# Nanobody design against a thioredoxin domain-containing protein

The site on this target, a thioredoxin domain-containing protein from Dothideomycetes, posed the problem of gripping a surface built mostly from loops. It offered a tryptophan, a methionine and two prolines as nonpolar footholds, few charges, and several small residues with little to present beyond their backbone. Every structure and binding outcome described here was computed, and none was measured.

Target sequence: MAQPIPIQSPLHLRALLSSTPVVVADFHATWCGPCHAIAPIFSQLSTTNSTPSSIVFVKIDVDAQKEIAREYGVSAMPTFLVFKEGTVVETVRGANVPALKVVVERARAWGEEISRAKKSREEERKKAEETKKSGEGEEVKGEETTVSGSYGISKGSGWKMSLS

Starting nanobody: QVQLQESGGGLVQAGGSLRLSCAASRSNLSIHKTNWYRQPPGMQRELVATIFSNGRTEYADSVKGRFTISRDRARNTVYLQMNSLKPEDTGVYYCNAGIYDASLGFVREYWGQGTQVTVSS

Computed backbone of the complex, before any changes:
């Protein structure tokens, strides 16, 4: 059963954020009544939805992790943050069970989508690497971005960074 | 809007006593936790004492046995009784409270402005 992971340090949280497509965090305190009231629901959501390659659930004691709470501006508890690829994209304040469930459902979908896209890119990368080793790859054909090149964007680009 | 107001600071000789008060601006608040912090000159703010809604108290090692945190629920006031004061107890003392908002279902933290305590030798 995948219970929410207790965050032990800022480094611990950063490691999870860098390795997991979606992280759902419960910011709580031991003295916070509404935190206790919603904790069983958060735990159930964790056991139902956790997938290490897609979405993990964490819990952050704001008194033990004052630096993290300050970094994300958490001064009310419970507060739930959803991190999508390390960036906060959803916030639920208070013991709002319906809102939390909606946000977790969305977060699960994001985690699955990101995980599938990463797996696809990794498979394509492995195939390209095998082709280069065998000498059969298109890479030898000189198809490459030039140092000044850009990507299907060369027209209309004015583009020293199409971007600019 | 809830405001916390500290009072009771001042100048006192080493070995003396002071009682600090932290009063909330509204009545009938559901206060889940109240802290006293202090900030010595040129140093970072540090936790001194805590009282929880169930009456449990905790103290920093440096003040244990000399300081007592207590509360008056009727007045929404928390006190810090400071006995056997030392020069190293000098600093700005802040109260901080976690107050429940039933309409939003969360506890929010509030801070007072601070009160100066100066202990001379």
């Amino acid at each position: 059963m995948a219970q929410p992971i207790p965050i032990q340090s800022p480094l611990h949280l950063r490691a999870l954020l860098s390795s997991t497509p979606v992280v759902v965090a419960d910011f709580h305190a031991t003295w916070c009544g509404p935190c206790h009231a919603i904790a069983p629901i958060f735990s159930q959501l964790s056991t139902t939805n956790s997938t290490p390659s897609s979405i993990v659930f964490v819990k952050i004691d704001v008194d033990a992790q004052k630096e993290i709470a300050r970094e994300y501006g958490v001064s009310a508890m419970p507060t739930f943050l959803v991190f999508k690829e390390g960036t906060v994209v959803e916030t639920v304040r208070g013991a709002n069970v319906p809102a939390l469930k909606v946000v977790v459902e969305r977060a699960r979908a994001w985690g699955e989508e990101i995980s599938r896209a990463k797996k696809s890119r990794e498979e394509e990368r492995k195939k390209a690497e095998e082709t280069k080793k065998s000498g059969e790859g298109e890479e030898v054909k000189g198809e490459e971005t030039t140092v000044s090149g850009s990507y299907g964007i060369s027209k209309g680009s004015g583009w020293k960074m199409s971007l600019s | 809007q809830v405001q916390l107001q500290e009072s009771g600071g001042g100048l006192v000789q080493a070995g003396g006593s002071l009682r600090l008060s932290c009063a909330a601006s509204r009545s009938n608040l559901s206060i889940h936790k109240t802290n006293w912090y202090r900030q010595p000159p040129g140093m970072q703010r540090e936790l001194v004492a805590t009282i929880f809604s169930n009456g449990r108290t905790e103290y920093a090692d440096s003040v244990k046995g000399r300081f007592t945190i207590s509360r008056d629920r009727a007045r929404n006031t928390v006190y810090l009784q400071m006995n056997s004061l030392k020069p190293e107890d000098t600093g700005v003392y802040y109260c901080n409270a976690g107050i429940y908002d039933a309409s939003l279902g969360f506890v929010r933290e509030y801070w007072g402005q601070g009160t100066q305590v100066t202990v001379s030798s």

Residues are numbered sequentially along each chain, without an antibody numbering scheme. In the starting model, binder residues H32 and K33 (CDR1), F52 (CDR2), and V107 and E109 (CDR3) gathered around target W31, and K33 formed a salt bridge with target D63. The binder's CDR3 also paired backbone to backbone with the target, through hydrogen bonds from G105, V107 and E109 to target A95, M77 and S75, respectively. Each mutant was made from, and compared with, the best design so far, called the parent.

Mutant 1. E109→P replaced a CDR3 glutamate that lay against target W31, sat near the like charge of target D63 and shared a backbone hydrogen bond with target S75. The mutation was predicted to be strongly deleterious. No reliable binding pose emerged. Proline lacks an amide hydrogen and restricts the backbone, so it may have disturbed an anchor that this parent needed.

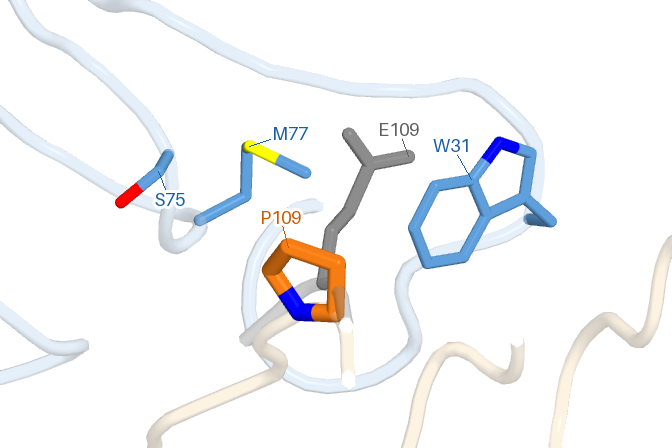
E109→P is shown with target W31, S75 and M77, with the old side chain in gray, the new one in orange and target residues in blue. Throughout, dashed lines are the polar contacts of just the one model drawn; only those that persist from model to model count as bonds in the text.

Mutant 2. G98→I added a branched side chain at a CDR3 position that had only grazed target W31. This was predicted to diminish binding sharply. The nanobody could not be placed with confidence, which suggested that isoleucine, branching right beside the backbone, fitted poorly there.

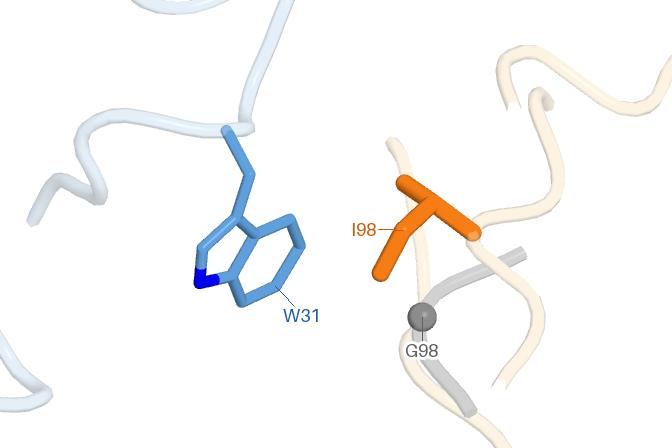
G98→I is shown beside target W31.

Mutant 3. F106→S removed a CDR3 ring that rested on target A76, R93 and G94. The change was predicted to be neutral, and the parent was kept. Serine made only glancing contact with target P34, A76, M77, P78 and G94. The ring's packing therefore seemed dispensable, perhaps because the backbone bonds on either side held the loop in place.

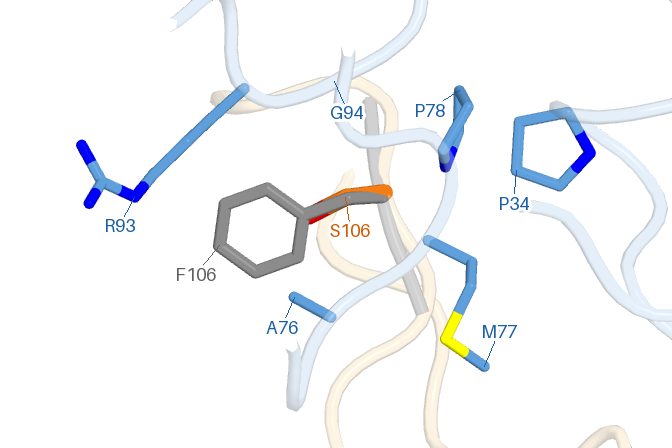
F106→S is shown among target P34, A76, M77, P78, R93 and G94.

Mutant 4. F106→H exchanged the same phenylalanine, on target A76, R93 and G94, for a smaller, polar ring. Predicted binding stayed about the same, and the mutation was not retained. Histidine kept the contact with target A76, and binder R108 also settled against that residue, possibly offsetting the lost packing.

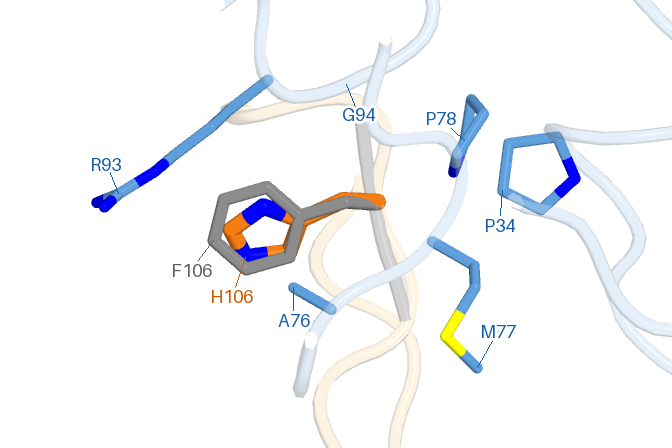
F106→H appears with target P34, A76, M77, P78, R93 and G94.

Mutant 5. F106→V put a compact aliphatic group in place of the ring contacting target A76, R93 and G94. The prediction was again neutral, so F106 stayed. Valine lay against target A76 and M77. With three quite different replacements tolerated, the side chain here appeared to matter little.

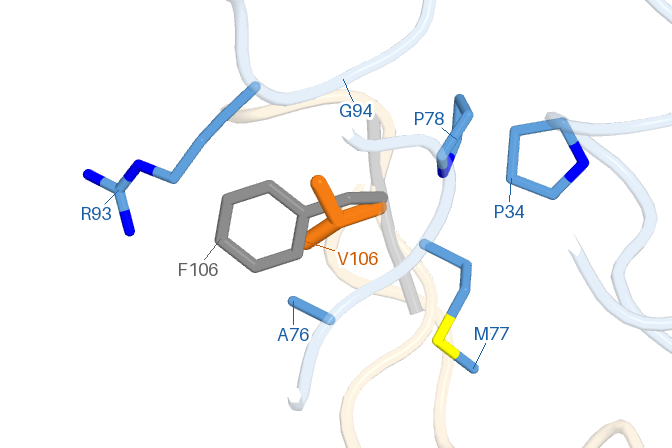
F106→V is drawn with target P34, A76, M77, P78, R93 and G94.

Mutant 6. L104→D introduced a negative charge at a CDR3 leucine that lightly brushed target R93, G94 and A95. A large loss of binding was predicted. The complex had no dependable pose, despite the prospect of pairing with the target arginine. Leucine's sparse contacts did not explain the loss, although a changed loop shape or the cost of stripping water from a carboxylate might have contributed.

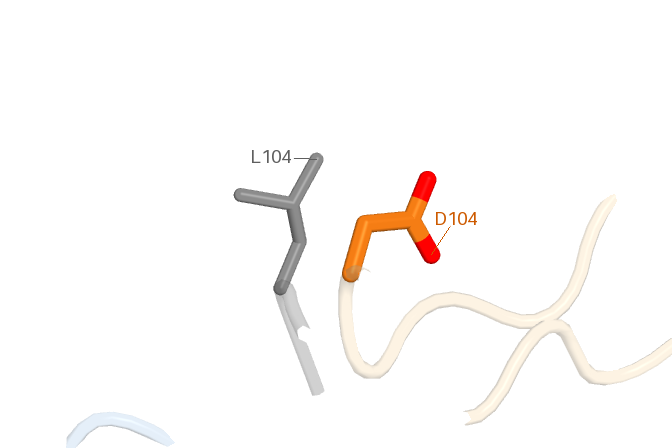
L104→D is shown with no target residue close enough to be drawn.

Mutant 7. Y100→F removed the hydroxyl from a CDR3 tyrosine lying against target P34, a helical residue. It was predicted to be deleterious. Phenylalanine still packed against P34, so the contacts left the result unexplained. The hydroxyl may have helped through solvation or by supporting the binder's own loop.

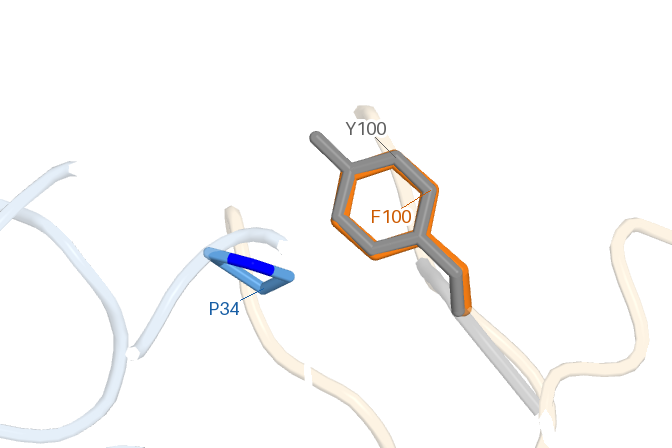
Y100→F is shown next to target P34.

Mutant 8. G105→P altered the CDR3 glycine whose backbone was hydrogen-bonded to that of target A95. The substitution was predicted to diminish binding. No trustworthy pose was obtained. Proline's constrained ring and missing amide hydrogen were plausibly incompatible with the backbone pairing.

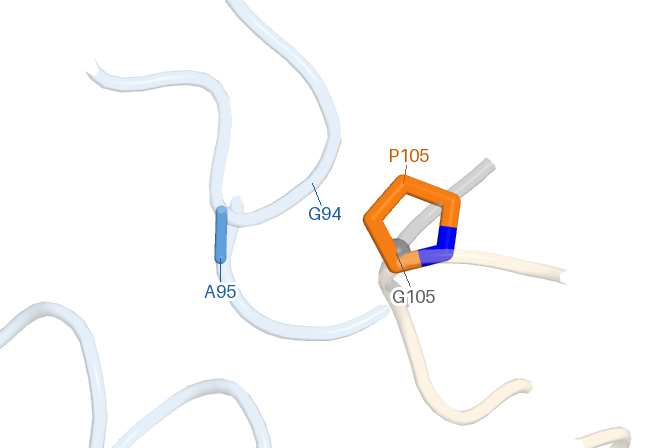
G105→P is shown with target G94 and A95.

Mutant 9. Y100→N swapped the aromatic ring on target P34 for a short polar amide. The predicted effect was strongly deleterious, and the binding geometry became uncertain. Since phenylalanine had cost less, the ring probably supplied useful packing, in keeping with the common tendency of aromatic faces to stack on proline.

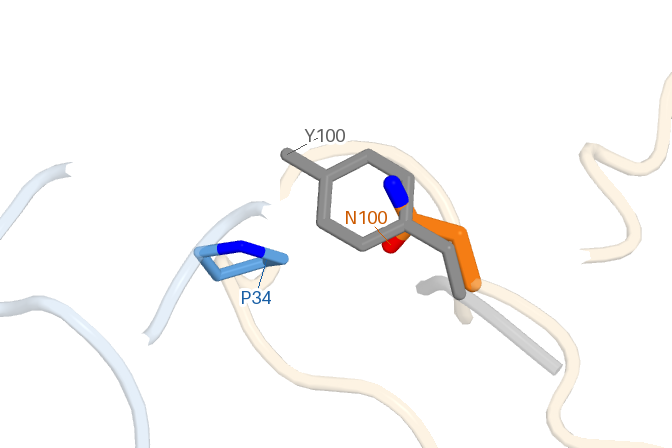
Y100→N is drawn beside target P34.

Mutant 10. G105→W placed the largest side chain on the glycine that paired with the backbone of target A95. This mutation was predicted to boost binding, and the mutant became the parent. Tryptophan preserved the hydrogen bond and added packing against target G94, A95 and N96. Unlike proline, it could apparently cover more of this target loop while leaving the backbone pairing intact.

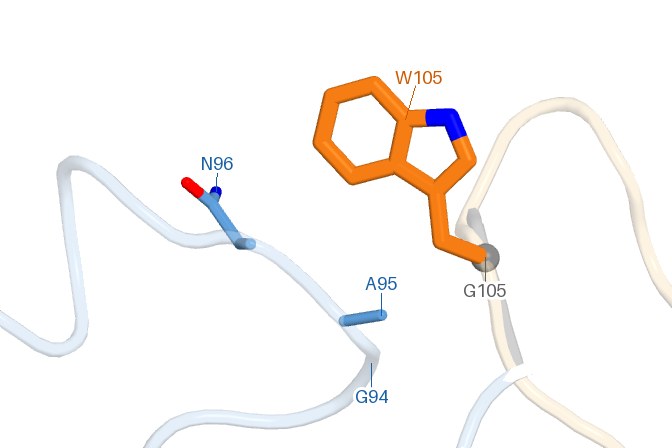
G105→W is shown with target G94, A95 and N96.

Mutant 11. R108→E, made on the W105 parent, reversed the charge of a CDR3 residue in faint contact with target S75 and A76. It was predicted to be highly deleterious. Glutamate packed against both residues and hydrogen-bonded to S75, but binder H32 and F52 lost their contacts with target W31, and H32 lost its bond to the backbone of target G33. The local gain seemed to come with a shift that loosened the hold of the other two CDRs.

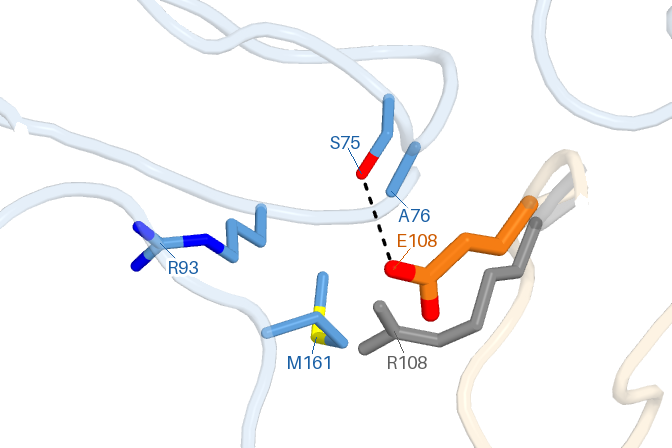
R108→E appears with target S75, A76, R93 and M161.

Mutant 12. G98→F, also on the W105 parent, put an aromatic ring where glycine had scarcely reached target W31. The mutation was predicted to be beneficial and was carried forward with W105. Phenylalanine contacted target W31 and M77, and binder V107 gained packing against M77. Binder E109 no longer touched W31 or lay near target D63. The flat ring probably filled the space by the two nonpolar target residues in a way isoleucine had not, and reduced charge repulsion may also have helped.

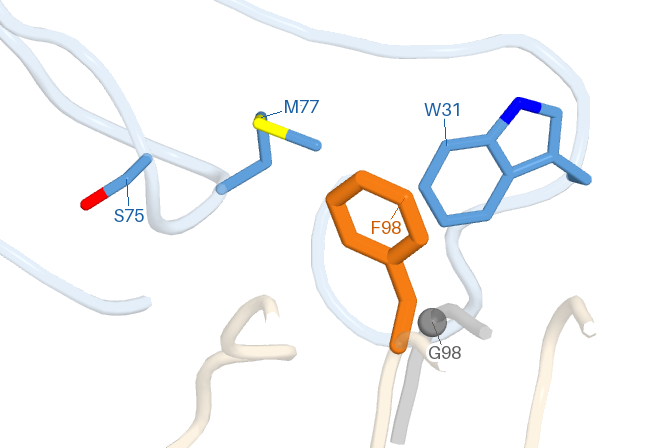
G98→F is shown with target W31, S75 and M77.

Mutant 13. E109→P was made on the parent carrying F98 and W105, where the glutamate retained only its backbone hydrogen bond to target S75. Here it was predicted to boost binding, and it joined the parent. Proline gave up that bond and packed against S75 instead. The reversal from mutant 1 may have arisen because F98 had taken over the contact with target W31, leaving proline free to stiffen the loop. The two parents also differed at binder position 105, however, so F98 alone could not be credited.

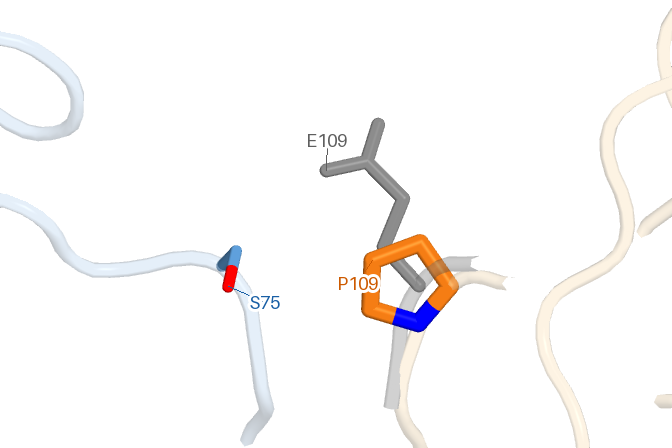
E109→P is drawn beside target S75.

Mutant 14. F98→L, on the parent carrying F98, W105 and P109, replaced the ring touching target W31 and M77 with a branched aliphatic chain. Binding was predicted to diminish greatly. Leucine reached W31 but not M77, and binder V107 lost its packing on M77 too. As with isoleucine, hydrophobicity alone seemed insufficient without the shape and reach of a ring.

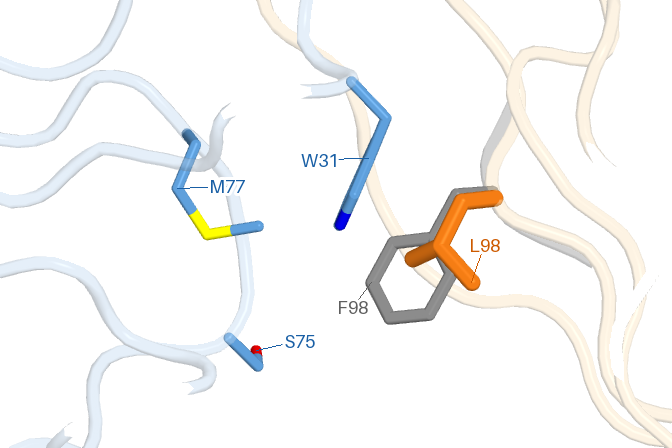
F98→L is shown with target W31, S75 and M77.

Mutant 15. F98→W enlarged the ring that lay against target W31 and M77. This was predicted to be neutral, and phenylalanine was kept. Tryptophan maintained both contacts, while binder P109 lost its packing against target S75. Either aromatic residue apparently served, with no net return on the extra bulk.

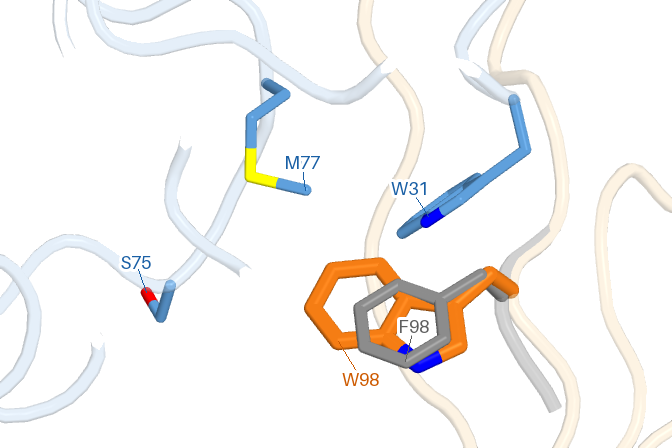
F98→W appears with target W31, S75 and M77.

The best design overall was mutant 13, which combined G98→F, G105→W and E109→P. It was predicted to bind far better than the starting nanobody, and its interface was modelled with confidence.

Final nanobody: QVQLQESGGGLVQAGGSLRLSCAASRSNLSIHKTNWYRQPPGMQRELVATIFSNGRTEYADSVKGRFTISRDRARNTVYLQMNSLKPEDTGVYYCNAFIYDASLWFVRPYWGQGTQVTVSS

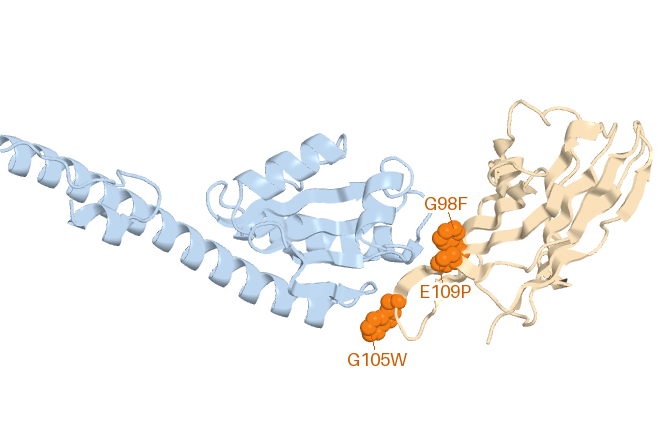
The whole final complex is shown with the target in pale blue, the binder in pale orange and the side chains that differ from the start as orange spheres.

Taken together, the predictions favored a binder that enclosed target W31 and extended that packing to target M77. Binder H32, K33, F52 and V107 surrounded W31, with K33 also pairing with target D63 and V107 bonding to the M77 backbone, although none of these four was tested by mutation. In CDR3, the preferred side chains were phenylalanine or tryptophan at 98 to span target W31 and M77, tyrosine at 100 against target P34, and tryptophan at 105 over target A95 and N96, with its backbone bond preserved. Binder position 106 was permissive, whereas proline at 109 was favored only once F98 and W105 were present. The predictions argued against isoleucine or leucine at binder position 98, loss of the hydroxyl or ring at 100, proline at 105, aspartate at 104 and glutamate at 108, where new local contacts came at the expense of the grip on target W31.